# Replacements in an antibody Fv against a DUF6922 protein

The target was a DUF6922 domain-containing protein from Ignavibacteria.

Target sequence: MNKLSEKQKKYFWDCNFDELNFEDHKKFILIRLLTFADFEGIKFILKNYSAKEVNDYINSKGAMTLTHNNLCFWQKLTKYDELWEK

Starting Fv, numbered sequentially along each chain: VH: QVQLVQSGAEVKKPGASVKVSCRASGYTFTRYSISWVRQAPGQGLEWMGWINPDNLKSDYSQKLQGRVTMTTDTSTNTVYMELRTLQSDDTAVYYCARHPQLLDPDDDSSGFDVWGQGTTVTVSS VL: DVVMTQSPLSLPVTLGQPASISCRSSQSLSDYPGYENLNWFQQGPGQSPRRLIYKGSKRSSGVPDRFSGSGSGTDFTLKISRVEAEDVGVYYCMQHEDLPFTFGGGTKVEIK

Predicted structure:
Amino acid sequence: MNKLSEKQKKYFWDCNFDELNFEDHKKFILIRLLTFADFEGIKFILKNYSAKEVNDYINSKGAMTLTHNNLCFWQKLTKYDELWEK
Amino acid sequence: QVQLVQSGAEVKKPGASVKVSCRASGYTFTRYSISWVRQAPGQGLEWMGWINPDNLKSDYSQKLQGRVTMTTDTSTNTVYMELRTLQSDDTAVYYCARHPQLLDPDDDSSGFDVWGQGTTVTVSS
Amino acid sequence: DVVMTQSPLSLPVTLGQPASISCRSSQSLSDYPGYENLNWFQQGPGQSPRRLIYKGSKRSSGVPDRFSGSGSGTDFTLKISRVEAEDVGVYYCMQHEDLPFTFGGGTKVEIK
Repeated sequence: MNKLSEKQKKYFWDCNFDELNFEDHKKFILIRLLTFADFEGIKFILKNYSAKEVNDYINSKGAMTLTHNNLCFWQKLTKYDELWEK
Repeated sequence: QVQLVQSGAEVKKPGASVKVSCRASGYTFTRYSISWVRQAPGQGLEWMGWINPDNLKSDYSQKLQGRVTMTTDTSTNTVYMELRTLQSDDTAVYYCARHPQLLDPDDDSSGFDVWGQGTTVTVSS
Repeated sequence: DVVMTQSPLSLPVTLGQPASISCRSSQSLSDYPGYENLNWFQQGPGQSPRRLIYKGSKRSSGVPDRFSGSGSGTDFTLKISRVEAEDVGVYYCMQHEDLPFTFGGGTKVEIK
């Protein structure tokens, strides 16, 4: 059972959205939502991921694949612990 | 057409430096990161590092940390790889290859779809 | 680092016959079933590598349909249904799940 809304289905165009499972595909979901970074995606990430998880990704493989603006946004956001539910 | 064109062959002595260029054309330069991969004579492929021309971040394999620098020039759509303090075991063909930064339905999104032609660097005394 | 192990290292094949190359990784390359961070490359003599397969099973544009990739997780296979003279060269798998990106040791395909 995935925690994603139908509004987010558009970001998973190359897989079977109904088969996505948060526990099994946590990294894949993170990568897609970080890349597109809409309001729903940002809320989902803050609720379901830790700042450490996100920071580790964006400073490694994420730095290779994210745009400048997107990287800067997430780097700043991971410094505010109060925003993250985990 | 999409292509990566590299600079010509180099012959160097131990202790010198080499700077190889990789010029991109036929696509939006800042939408792809560039990796460098080398291949010693008769050996396999070894990934060296990457540079993202949009966010200007780069990282290098731990083996090469401190000896390699990658830079970009967006005015010429060119990436440079400089390897310093050359030793004989740095003799290899050096390749650049691109990797997409964004997931795009029109791109196959996995990268390394386009490679440069390779640049032979020979280090001998 | 993710270790990529290819077998066989050398594969002499009769023209027109099938060939099969195995690649194993030290950790899962699967983001999602059918979304594998595994590429296959072909390198002809004196040439740059050419990507054949991406996402473990998808053929790159312009690659003949005699090439196919399969597998998931840690076990992957590249198959050539009918080897042609132009298929001579070294084949590499590469993972792009984690940095540093790593290649298998290569499989040299040659006509016997």

All structures and binding changes were computed, not measured.

## CDR-L1, CDR-H2 and CDR-H3

The first variant combined VH K57S/P100K/L103I with VL Y32E. Y32 had contacted target C15, N16, E19, L20, H25 and F28, while the VH residues touched target A63, L71, T65 and R32. The prediction flagged an affinity loss. E32 kept only F28, and I103 shifted to target T35. Losing the broad aromatic contact may have contributed.

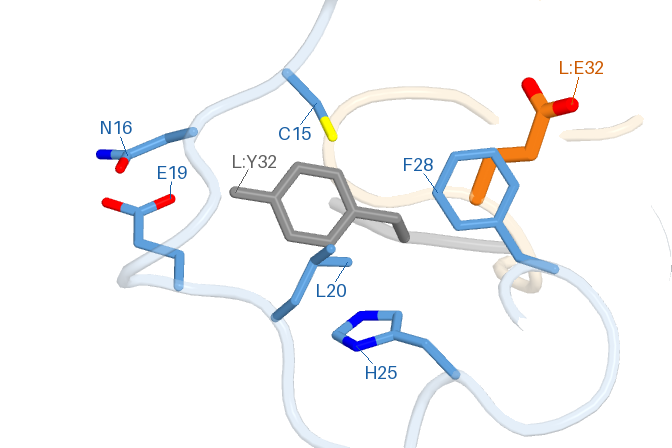
VL Y32E beside target C15, H25 and F28, with the old side chain gray, the new one orange and target residues blue. Dashes in these pictures mark polar contacts in a single prediction; the text goes by what most predictions agree on, which may be fewer bonds.

In VH N55I/P105M, N55 had hydrogen-bonded to the target backbone at A63 and L66, and P105 had touched target W13. The pair was classed as affinity-reducing in the model. M105 added target F36, but I55 could not form the side-chain bonds and VH N52 lost its bond to L66, suggesting that isoleucine disturbed the loop.

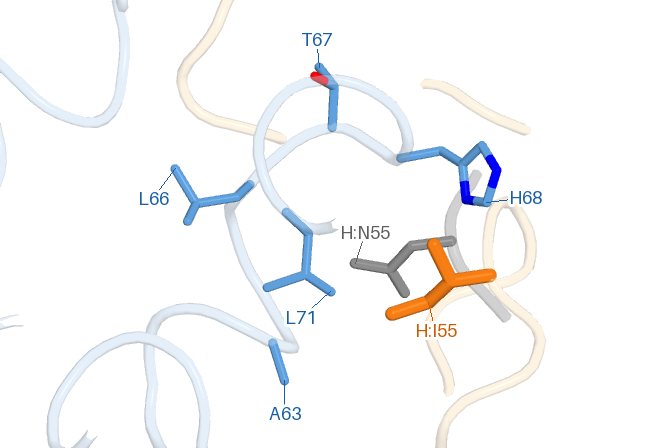
VH N55I near target A63, L66, H68 and L71.

VH N55S/Q101L replaced the same asparagine and a glutamine resting on target T65. Following these replacements, predicted binding was far tighter, and the variant became the parent sequence. S55 touched only target H68, but L101 covered target T65, L66 and T67, and VH L102 gained a backbone bond to T65. Closer seating of CDR-H3 probably outweighed the lost bonds.

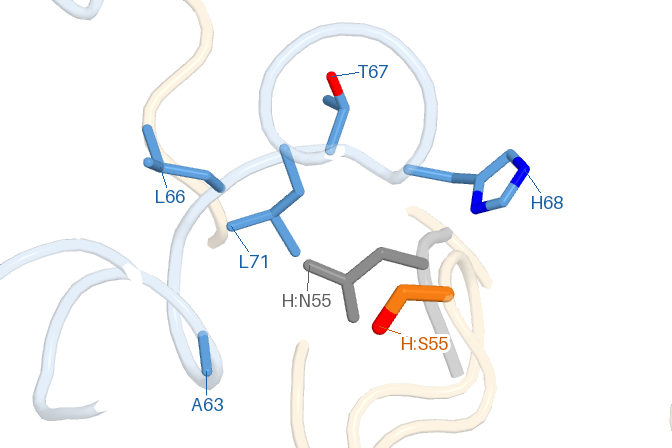
VH N55S near target A63, L66, H68 and L71.

In VL D31L/Y32S, both original residues had touched target F28, and Y32 also C15, L20 and H25. The variant was predicted to bind about as tightly as the parent sequence, which was retained. Both new residues met F28, and S32 kept H25. Leucine's hydrophobic surface, or a new salt bridge from VL K55 to target D14, may have offset the missing ring.

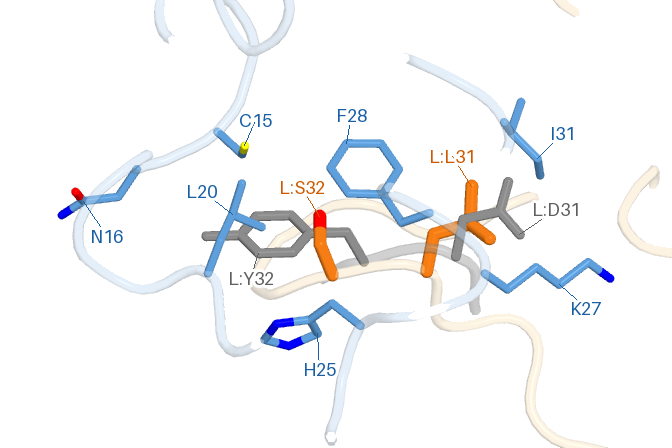
VL D31L/Y32S beside target C15, L20, H25 and F28.

## CDR-H3 and its neighbours

VH L102S/L103G replaced leucines lying against target T65, L66 and T67. This variant was expected to bind more strongly and was carried forward. S102 kept the backbone bond to T65 and met target T35, which G103 only grazed. Smaller residues may have let the loop settle with less crowding.

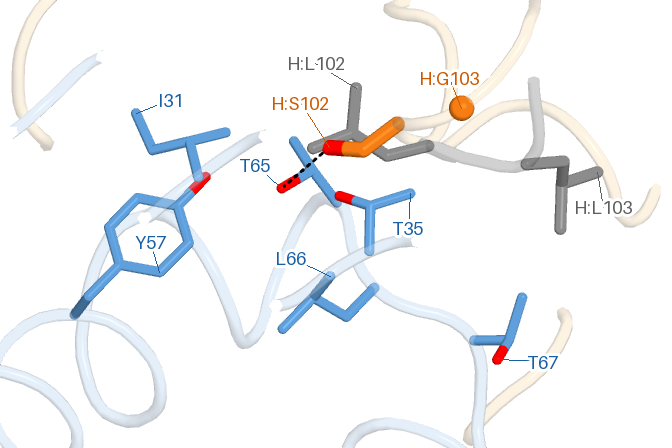
VH L102S/L103G among target T35, T65, L66 and T67.

VH R31I/P100S changed residues that only brushed target T67 and T65, respectively. A large predicted affinity loss was flagged. Neither new residue made steady contact, VH L101 lost T67, and VH S102 lost its backbone bond to T65. Proline's rigidity may have positioned these neighbours, although R31I could also have contributed.

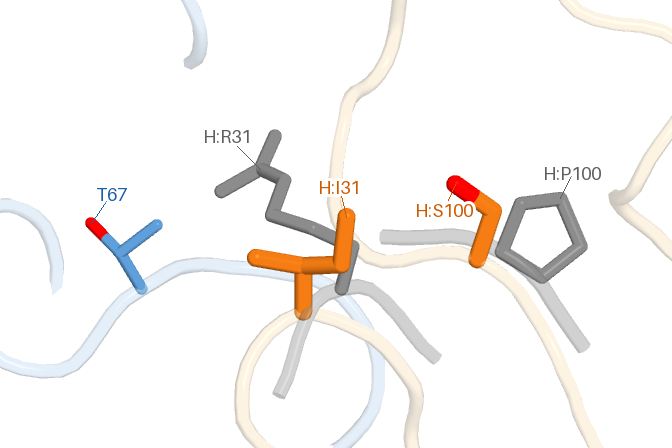
VH R31I/P100S near target T67.

VH H99Y/D104N/P105L came with VL D31L. H99 had touched target M64, P105 target W13 and D31 target F28, while D104 had no stable partner. The set was classed as affinity-enhancing in the model and became the parent sequence. Y99 hydrogen-bonded to target K61 and lay against K61, M64 and T65. L105 met target F36, and L31 added target K27. Broader packing plausibly explained the gain, though no replacement was isolated.

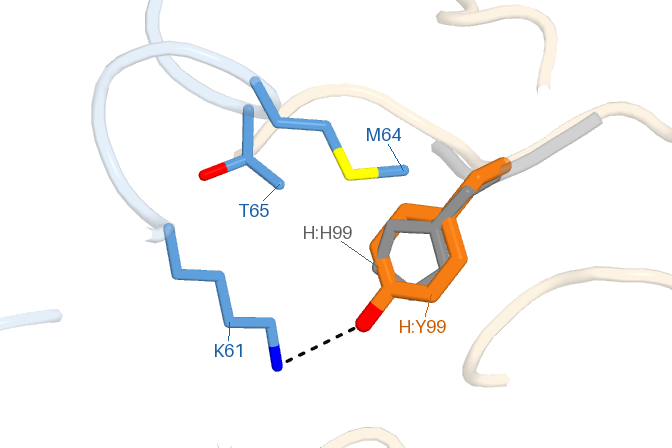
VH H99Y with target K61, M64 and T65.

In VH D54P/K57Q/P100E/S102N, D54 had bonded to the backbone of target H68, K57 had touched target L71, and the other two adjoined target T65. Following the change, modelled binding was far weaker. Proline could not make the H68 bond, and VH N52 lost its bond to target M64. Adding one proline and removing another may have distorted both loops.

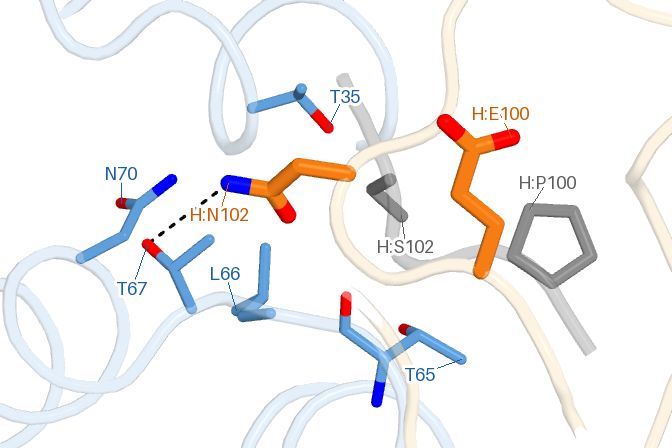
VH P100E/S102N near target T35, T65 and T67.

VH S33V/Y99I/S102E and VL Y32K altered residues contacting target K61, M64, T65 and the surface around H25. The variant was predicted to bind less tightly than the parent sequence. I99 kept only M64, and K32 lost target N16 and L20. Neither apparently matched tyrosine's combination of a broad ring and a hydrogen-bonding tip.

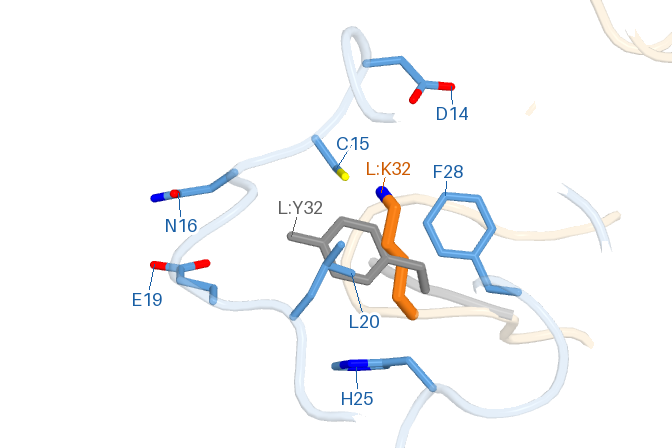
VL Y32K beside target C15, N16, L20, H25 and F28.

## The loops around target K61 to H68

VH S55N/L101Q/S102G changed residues touching target H68, T67, T65 and T35, and came with VL E36D, which lay outside the steady contacts. The model indicated weaker binding. N55 regained its backbone bonds, but Q101 lost T67 and G102 kept only its backbone bond to T65. The restored bonds seemingly could not repay the lost CDR-H3 packing.

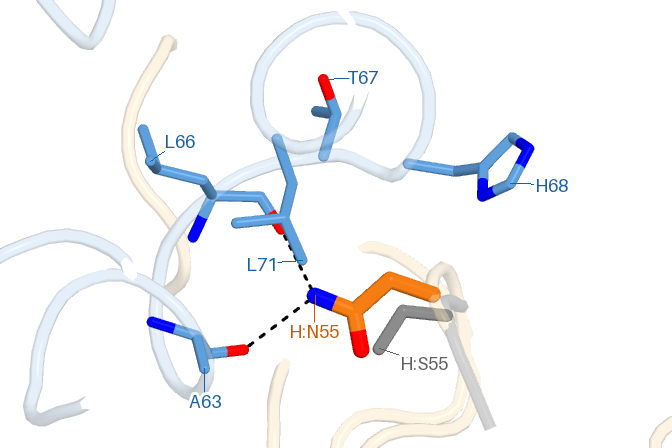
VH S55N near target A63, L66, H68 and L71.

VH S35N/D54L/S102N was paired with VL Y32R. S35 had grazed target M64, and the others had hydrogen-bonded to target H68, T65 and N16, respectively. The prediction flagged reduced affinity. N102 added bonds to target T35 and Y57, but the H68 and N16 bonds disappeared, which may have mattered more.

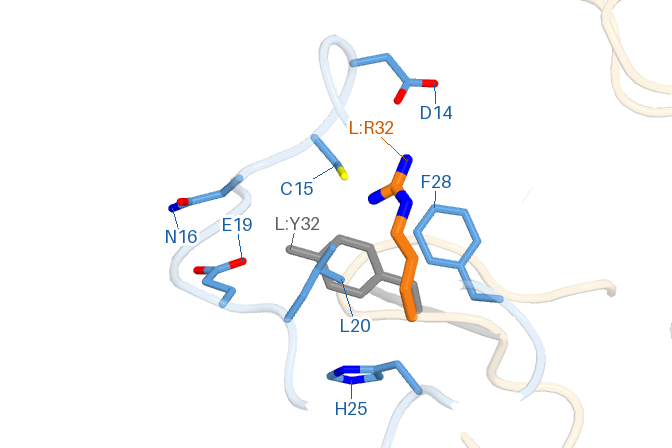
VL Y32R beside target C15, N16, L20, H25 and F28.

VH S33T/S102L and VL L31D/H96D replaced residues contacting target K27, F28, T35, K61, M64 and T65. The computed classification was affinity-reducing. L102 packed more widely, reaching target I31, Y57 and L66, but lacked serine's side-chain bond to T65, and D31 lost K27. Both reversed earlier replacements, and either could have contributed.

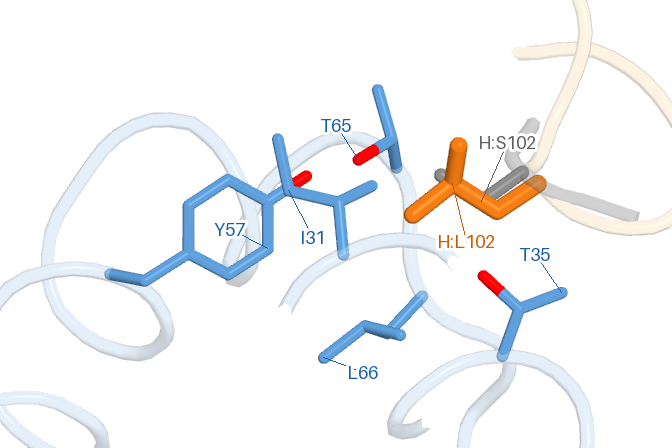
VH S102L among target I31, T35, Y57, T65 and L66.

VH L101A and VL L99F replaced one leucine on target T65 and T67 and another on target K61. Following this pair, the Fv was expected to bind less tightly. F99 added target S60 and M64, whereas A101 touched only M64, and VH N52 lost its bonds to target A63 and L66. Alanine was probably too short to substitute for leucine, though phenylalanine may also have displaced CDR-H2.

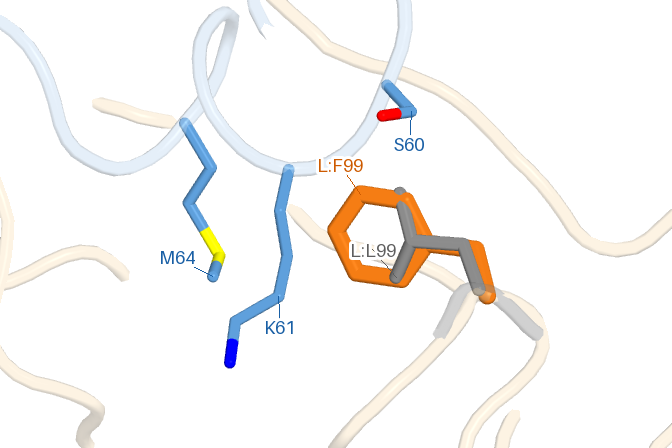
VL L99F with target S60, K61 and M64.

VH S55N/Y99E/N104L came with VL L31D. S55 had touched target H68, Y99 target K61, M64 and T65, and L31 target K27 and F28; N104 had no stable partner. Predicted binding was weaker than for the parent sequence. N55 again recovered its backbone bonds, but E99 kept only M64 and D31 only F28. The acids formed no salt bridges with the nearby lysines, so the lost packing probably went uncompensated.

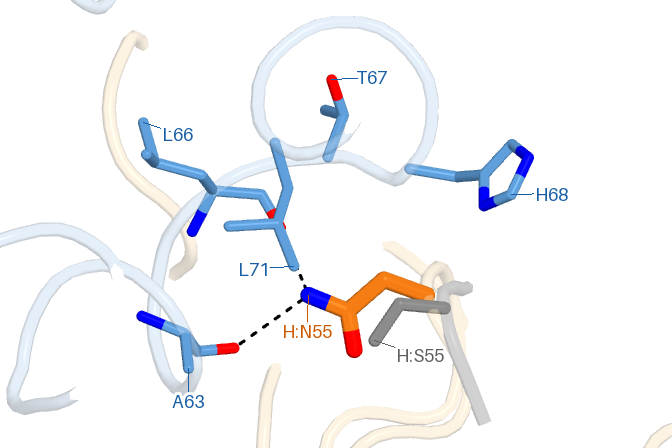
VH S55N near target A63, L66, H68 and L71.

VH S102N and VL E97Q replaced the serine on target T35 and T65 and a glutamate salt-bridged to target K27. The variant was expected to bind about as strongly as the parent sequence and was not adopted. N102 hydrogen-bonded to target T35, Y57 and T65, while Q97 lost the bridge. These effects may have cancelled, or both may have been small.

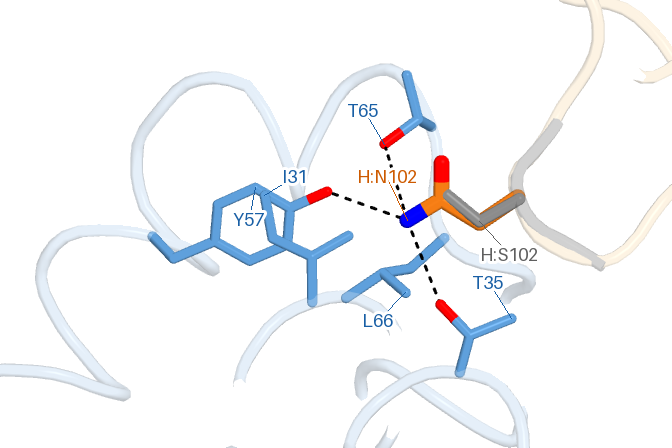
VH S102N among target T35, Y57, T65 and L66.

## The whole interface

The best design carried VH N55S/H99Y/Q101L/L102S/L103G/D104N/P105L and VL D31L. It was predicted to bind far more tightly than the starting Fv, with a confidently modelled interface.

Final sequence: VH: QVQLVQSGAEVKKPGASVKVSCRASGYTFTRYSISWVRQAPGQGLEWMGWINPDSLKSDYSQKLQGRVTMTTDTSTNTVYMELRTLQSDDTAVYYCARYPLSGNLDDDSSGFDVWGQGTTVTVSS VL: DVVMTQSPLSLPVTLGQPASISCRSSQSLSLYPGYENLNWFQQGPGQSPRRLIYKGSKRSSGVPDRFSGSGSGTDFTLKISRVEAEDVGVYYCMQHEDLPFTFGGGTKVEIK

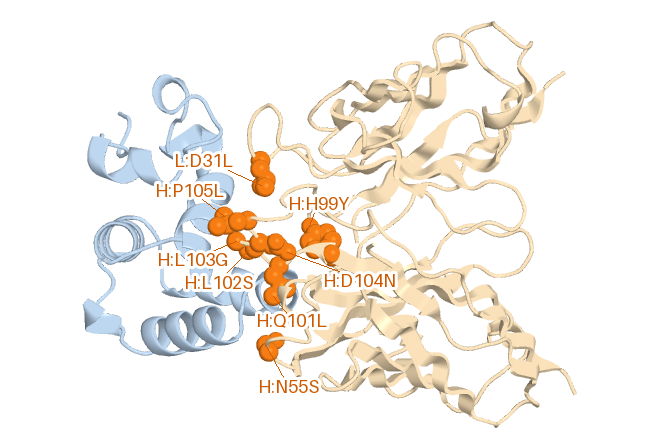
The final complex, with the target pale blue, the Fv pale orange and side chains that differ from the start as orange spheres.

Because replacements always came in groups, preferences at single positions remained inferences. The predictions favored a binder seated along target K61 to H68, with tyrosine at VH 99, leucine at VH 101, and compact residues at VH 102 and 103 that preserved the backbone bond to T65. VH N52 and D54 supplied hydrogen bonds to the target backbone, and serine sufficed at VH 55. Around target K27 and F28, the favored design offered leucine at VL 31, tyrosine at VL 32 and acids at VL 97 and 98, although Y32 and E97 were each replaced once without net predicted cost.

The predictions disfavored variants that removed VH P100, put proline or leucine at VH 54, gave up VH Y99 or L101, or placed a charge at VL 32. Extra contacts at one position did not reliably compensate for losses elsewhere.